Editing a nanobody against a Campylobacter WGR domain

The target is a WGR domain-containing protein from an unclassified Campylobacter.

Target sequence: MQTTIFRATDKGNTRYYQMSMEQTLFNTFLVERKYGNVNYKSHTGLKIDYFDELEQAQAFYDKMLKNKAKKGYK

Starting nanobody, numbered sequentially: QVQLQESGGGLVQAGGSLRLSCAASGRTDSIDIMGWFRQAPGKEREFVAAVRRDNGRTYNADSVKGRFTISRDNAKNTVSLQMNSLKPEDTAVYYCAAQVLDRDELRLEYYWGQGTQVTVSS

Backbone model:
């Protein structure tokens, strides 16, 4: 499952925040968060989090989306 | 773009021990998790153990907990599986596997070794 959200900056740039969640072959769940400025080739940050249970990964995923919505991402 | 080479398989009596090794080459800095799977004749491949690159956390299948220990070399490009208290039901081909995250596409890619035979006689 993947979500990409955006926020406009004061300087007319747009920032992106891309999240994905998937199951690994090693019986874990991965949430990845990649973010940056749409005008640049490379992301400015990347976070990788592993969870033992789907419910834990889903709760984390939903929490991060809520936090970014509070910061003006949509 | 990642190659894996297993070693250490062989024939051992029940109750004995073996140590498997897996060396990774190529784009090894992109590997997030390394581990072991096994496949017995007529059965599906099953997870055995894994270790994360970032923090060294290990994961074991219930069937091998307390008997098998996965460890990572200081270079983090080699993993080993110490197999103690071996049972005939541990007989299988053991495969090294590596998980790579494509950071551009956000896709998981898996690379596999050729497999090494472990045979446990009663």
């Amino acid at each position: 499952m993947q979500t990409t959200i955006f926020r406009a900056t004061d300087k007319g740039n747009t920032r992106y925040y891309q999240m994905s969640m998937e199951q690994t072959l090693f019986n874990t769940f991965l949430v990845e968060r990649k973010y940056g400025n749409v005008n640049y080739k490379s992301h400015t940050g990347l976070k990788i989090d592993y969870f033992d249970e789907l419910e834990q990964a889903q709760a984390f995923y939903d929490k991060m989306l809520k936090n970014k919505a509070k910061k003006g991402y949509k | 773009q990642v190659q894996l080479q297993e070693s250490g398989g062989g024939l051992v009596q029940a109750g004995g021990s073996l140590r498997l090794s897996c060396a990774a080459s190529g784009r090894t800095d992109s590997i997030d998790i390394m581990g072991w799977f096994r496949q017995a004749p007529g059965k599906e491949r099953e997870f055995v153990a894994a270790v994360r690159r970032d923090n060294g956390r290990t994961y074991n299948a219930d069937s091998v907990k307390g008997r098998f220990t996965i460890s990572r070399d200081n270079a983090k490009n080699t993993v080993s599986l110490q197999m103690n208290s071996l049972k005939p039901e541990d007989t299988a081909v053991y495969y090294c596997a590596a998980q790579v995250l494509d950071r551009d596409e956000l896709r998981l890619e898996y690379y596999w070794g050729q497999g090494t035979q472990v045979t446990v006689s009663s």

All structures and changes in binding described here come from computation, not measurement.

The first variant carries D32N in CDR1, where the aspartate hydrogen-bonds to target Y50. The predicted effect is negative, and the starting sequence remains the working design. The variant has no reliable pose, so its contacts cannot explain the loss.

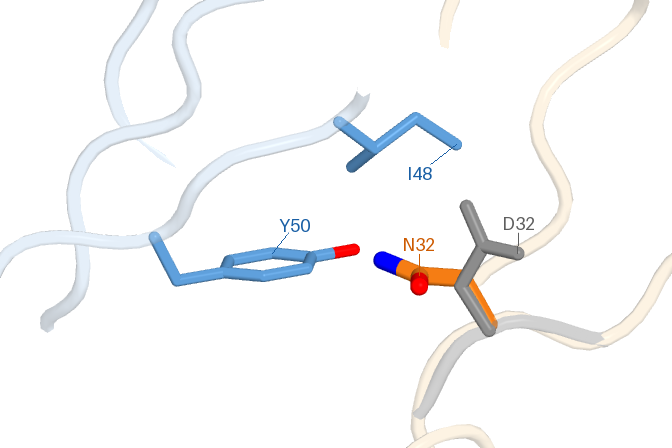
D32N beside target I48 and Y50, with the old side chain gray, the new one orange and target residues blue. The close-ups each come from a single predicted structure, whose polar contacts are dashed; the text counts only contacts that most of the models share.

Q99L replaces a CDR3 glutamine that rests against target T24 and F26 and hydrogen-bonds to Y50. This edit is predicted to strengthen binding and enters the working design. Leucine touches all three residues without the hydrogen bond, suggesting that a nonpolar side chain suits this aromatic patch, although contacts also shift elsewhere in CDR3.

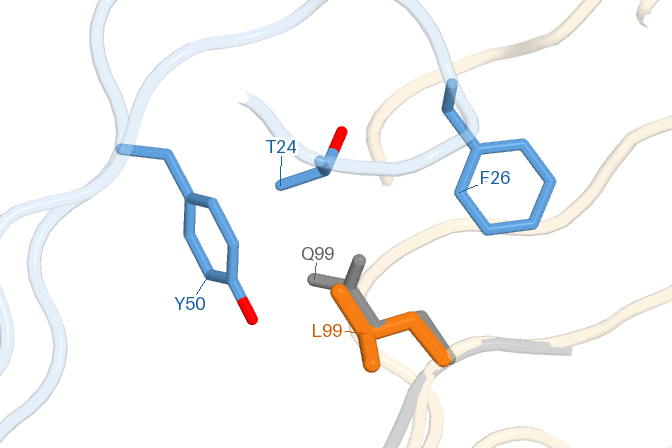
Q99L with target T24, F26 and Y50.

In CDR1, I33W enlarges a residue lying against target F26 and Y50. The variant scores below the working design. Tryptophan keeps both contacts and reaches target T28, but binder L99 loses target Y50 and binder Y110 loses F26. The bulky ring probably crowds its neighbors.

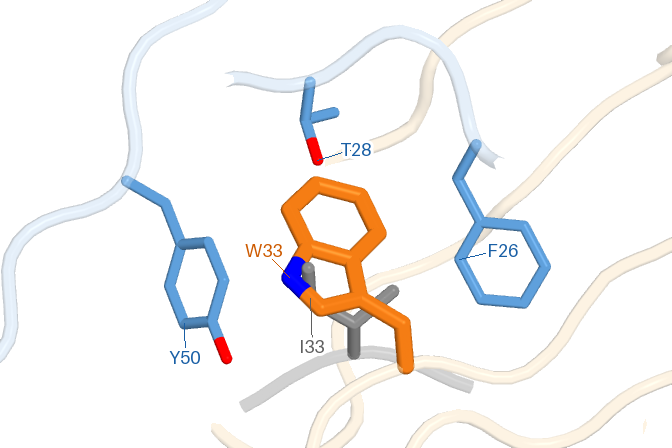
I33W with target F26, T28 and Y50.

L108T alters a CDR3 leucine that now touches target L30 and I48. The predicted effect is neutral, so leucine stays. Threonine gives up those contacts and hydrogen-bonds to target E22, perhaps an even trade.

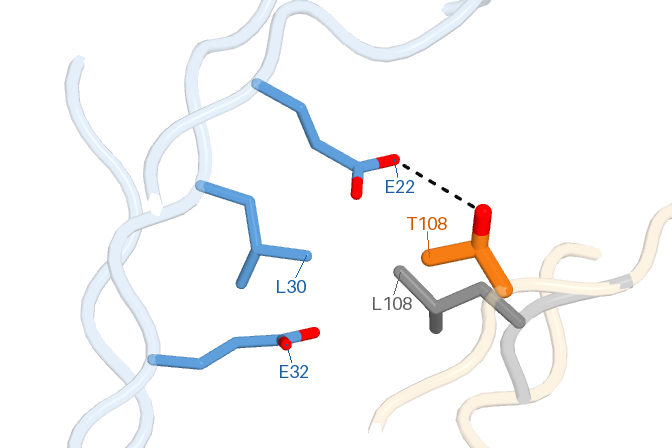
L108T with target E22, L30 and E32.

R52E reverses the charge of a CDR2 arginine that leans on target Y50 and forms a salt bridge with target D52. The edit is predicted to weaken binding and is dropped. Glutamate still meets Y50, but the bridge is gone, as is binder Y59's hydrogen bond to D52. Two carboxylates near each other probably repel.

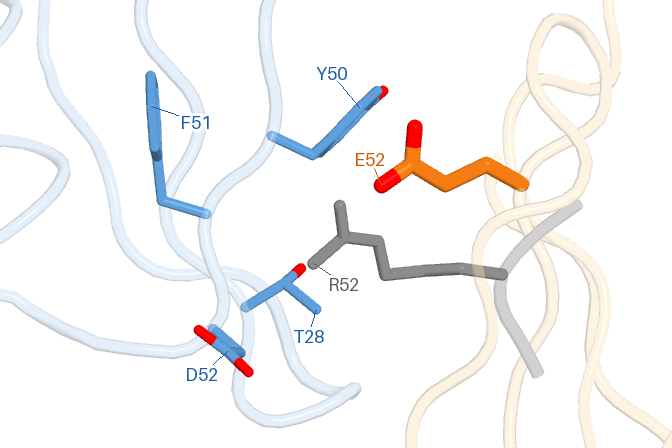
R52E with target T28, Y50, F51 and D52.

L108F puts an aromatic ring in place of the leucine touching target L30 and I48. The variant scores level with the working design and is set aside. Phenylalanine meets the same residues, so its extra size apparently adds little.

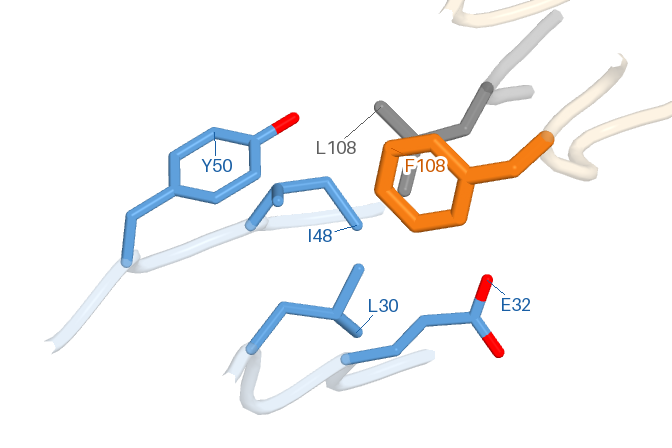
L108F with target L30, E32, I48 and Y50.

A50G removes a CDR2 methyl group that contacts target F26. Predicted binding is essentially unchanged, and alanine is retained. Glycine only grazes the ring, which suggests that the methyl is a minor part of the packing around it.

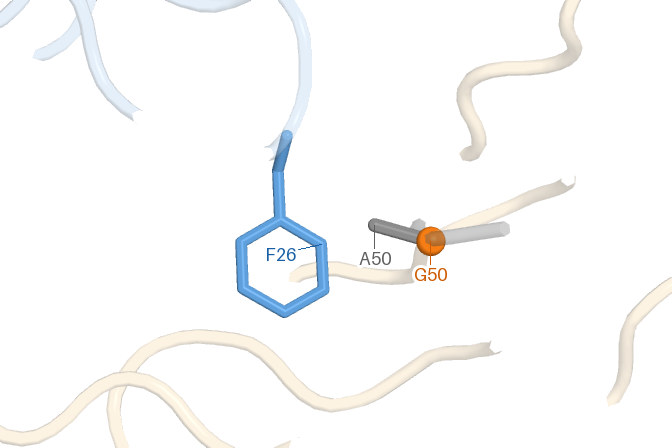
A50G with target F26.

The next variant combines L99R and L108T in CDR3. The first leucine touches target T24, F26 and Y50, the second L30 and I48. Together the edits have little predicted effect, and neither is kept. R99 lies against F26 and Y50, hydrogen-bonds to Y50 and forms a salt bridge with target E22, while T108 hardly reaches I48. New polar bonds may offset lost nonpolar contact.

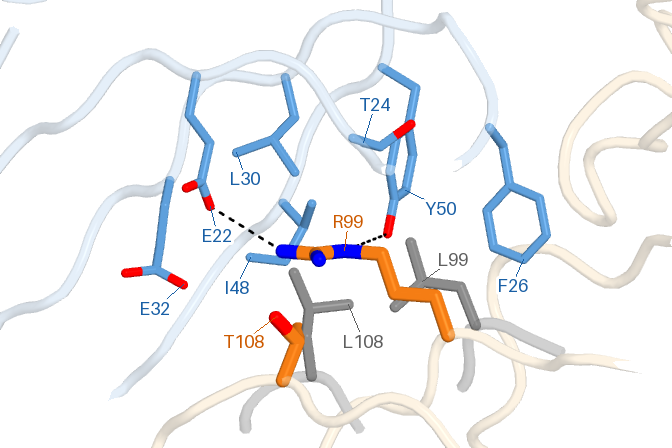
L99R and L108T with target E22, T24, F26, L30, E32, I48 and Y50.

G35N adds a side chain to a CDR1 glycine that just brushes target F26. The predicted effect is strongly negative, and glycine stays. No dependable pose emerges, but one plausible reading is that glycine leaves room that the target's ring needs.

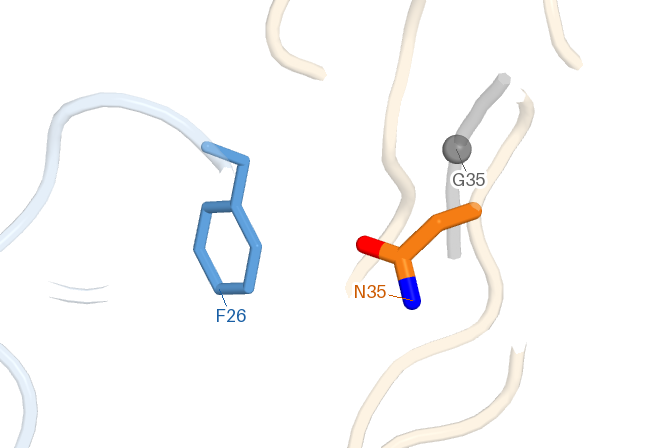
G35N with target F26.

Y110N shortens a CDR3 tyrosine that lies against target L25 and F26 and hydrogen-bonds to the L25 backbone. The variant scores above the working design and replaces it. Asparagine keeps only a contact with L25. The contacts do not explain the gain, though they show that the tyrosine's interactions are dispensable.

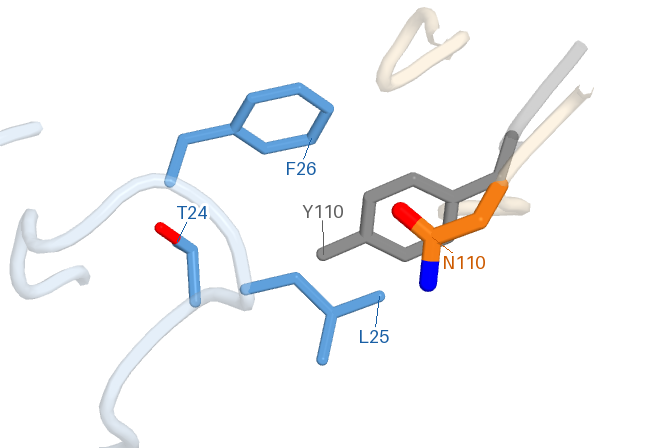
Y110N with target T24, L25 and F26.

D32L changes the CDR1 aspartate that touches and hydrogen-bonds to target Y50. The edit is predicted to strengthen binding and is carried forward. Leucine instead meets target I48, and the pose shifts: binder R103 and D104 gain backbone hydrogen bonds to target K34, while binder R52 loses its salt bridge. Since asparagine fared worse here, the benefit probably comes from nonpolar contact and the new fit, not merely from removing a charge.

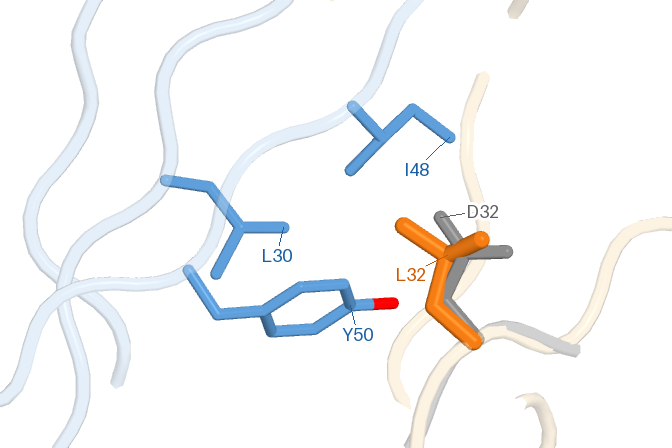
D32L with target L30, I48 and Y50.

L32F and L106S are made together. Binder L32 touches target I48, while L106, in CDR3, nestles among target Q18, M19, S20, E32 and K34 and makes backbone hydrogen bonds to Q2 and S20. The variant scores far below the working design and is discarded. F32 moves to target Y50, S106 only skims the surface, and the backbone bonds to target Q2, S20 and K34 disappear. Losing a leucine anchor is a likely cause, but the two edits cannot be separated.

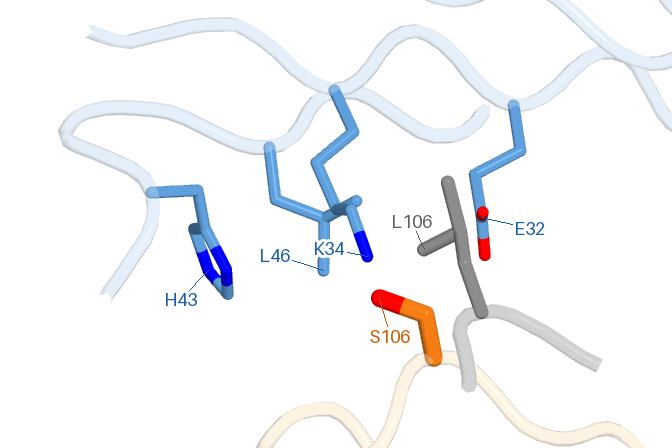
L106S with target E32, K34, H43 and L46.

Another CDR3 pair is R103Q and L108T. The arginine touches target L46 and makes a backbone hydrogen bond to K34; the leucine now meets target E22, L30 and E32, with a backbone bond to E22. The predicted effect is positive, and both edits join the working design. Q103 preserves the arginine's contacts, while T108 keeps the backbone bond and adds a side-chain hydrogen bond to E22. That bond may help, as may removing positive charge near target K34. L108T alone was neutral in an earlier pose, so neither edit can take the credit.

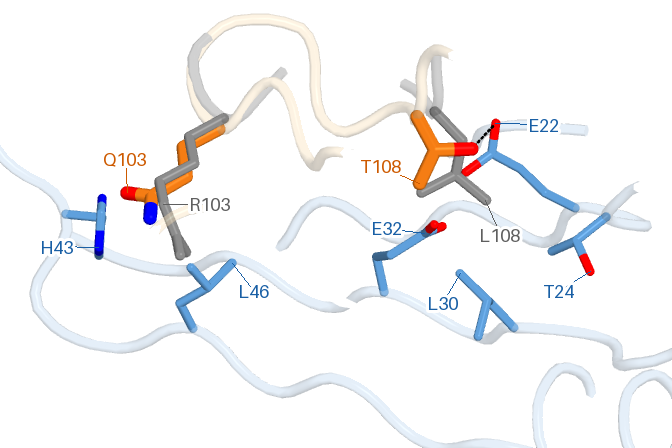
R103Q and L108T with target E22, T24, L30, E32, H43 and L46.

L99Y and D104Y introduce tyrosines into CDR3, where L99 touches target T24 and F26 and D104 makes a backbone hydrogen bond to target K34. The pair is predicted to weaken binding greatly and is not adopted. Y99 keeps the leucine's contacts, adds target L30 and hydrogen-bonds to E22, but Y104 finds no lasting partner. Backbone bonds to target K34 and Q2 are lost, suggesting that one or both edits dislodge the loop.

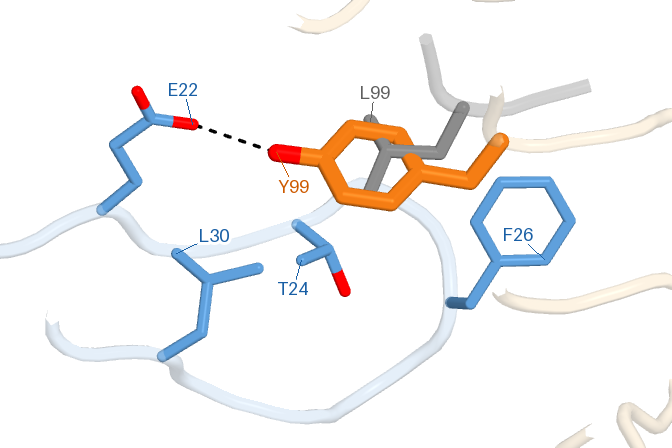
L99Y with target E22, T24, F26 and L30.

T108R replaces the CDR3 threonine held to target E22 by backbone and side-chain hydrogen bonds. The predicted effect is sharply negative, so threonine remains. Arginine forms salt bridges with target E22 and E32 and a hydrogen bond to S20, yet the backbone bond to E22 is lost, along with binder D104's bond to target K34. The long side chain probably pushes CDR3 out of place, at a cost its charge cannot repay.

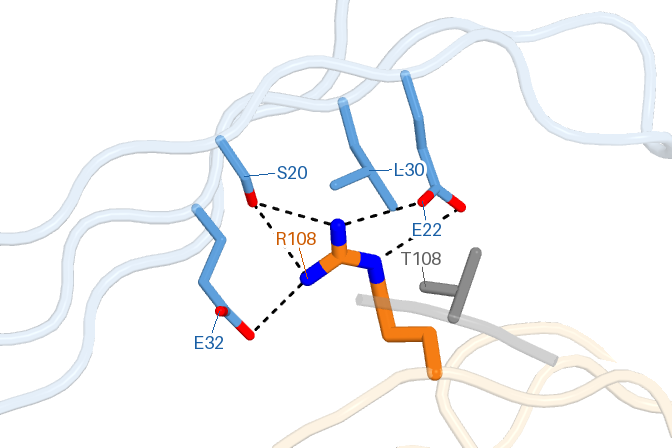
T108R with target S20, E22, L30 and E32.

I33L swaps the CDR1 isoleucine against target F26 and Y50 for its isomer. The variant scores about the same as the working design, which stands. Leucine keeps both contacts, consistent with a site suited to a medium-sized aliphatic group.

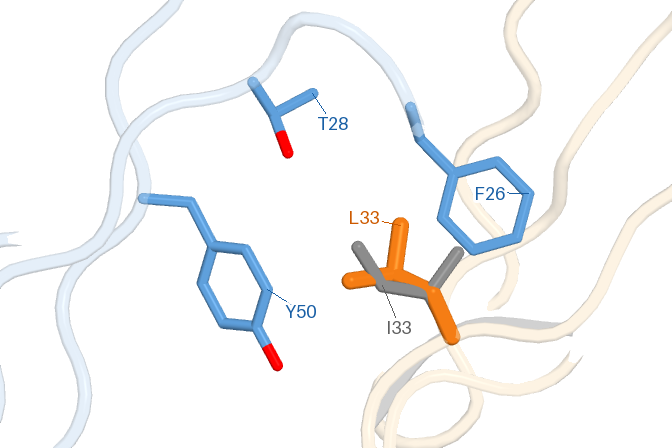
I33L with target F26, T28 and Y50.

The best design overall carries D32L, Q99L, R103Q, L108T and Y110N. It scores far above the starting nanobody, and its interface is predicted with confidence.

Final sequence: QVQLQESGGGLVQAGGSLRLSCAASGRTDSILIMGWFRQAPGKEREFVAAVRRDNGRTYNADSVKGRFTISRDNAKNTVSLQMNSLKPEDTAVYYCAALVLDQDELRTENYWGQGTQVTVSS

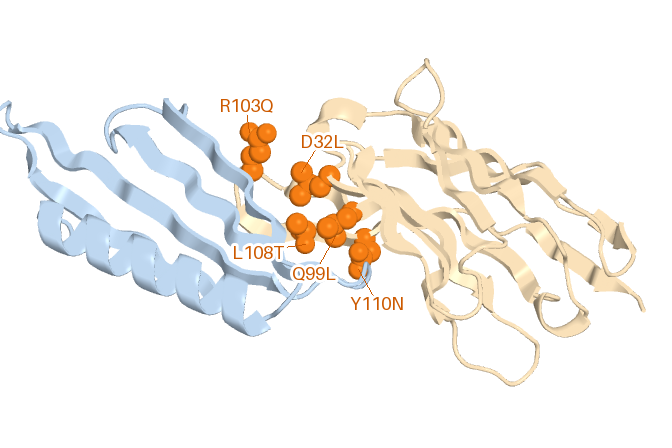
The final complex, with the target pale blue, the binder pale orange and side chains that differ from the start as orange spheres.

The predictions favor a close nonpolar fit around target L25, F26 and Y50. Binder framework residues F37, F47 and W112 help enclose this patch, together with isoleucine or leucine at 33, a small residue at 50, glycine at 35 and leucine at 99. Asparagine is preferred to tyrosine at 110. Binder leucines at 32 and 101 cover target I48, and arginines at 52 and 57 suit the region around target Y50 and D52.

The predictions also favor a CDR3 whose backbone, at 103 to 106 and 108, hydrogen-bonds to target Q2, S20, E22 and K34. The best arrangement has glutamine at 103, aspartate at 104, leucine at 106 and threonine at 108. They disfavor tryptophan at binder position 33, asparagine at 32 or 35, glutamate at 52 and arginine at 108, and they caution against gaining side-chain contacts at the expense of those backbone bonds.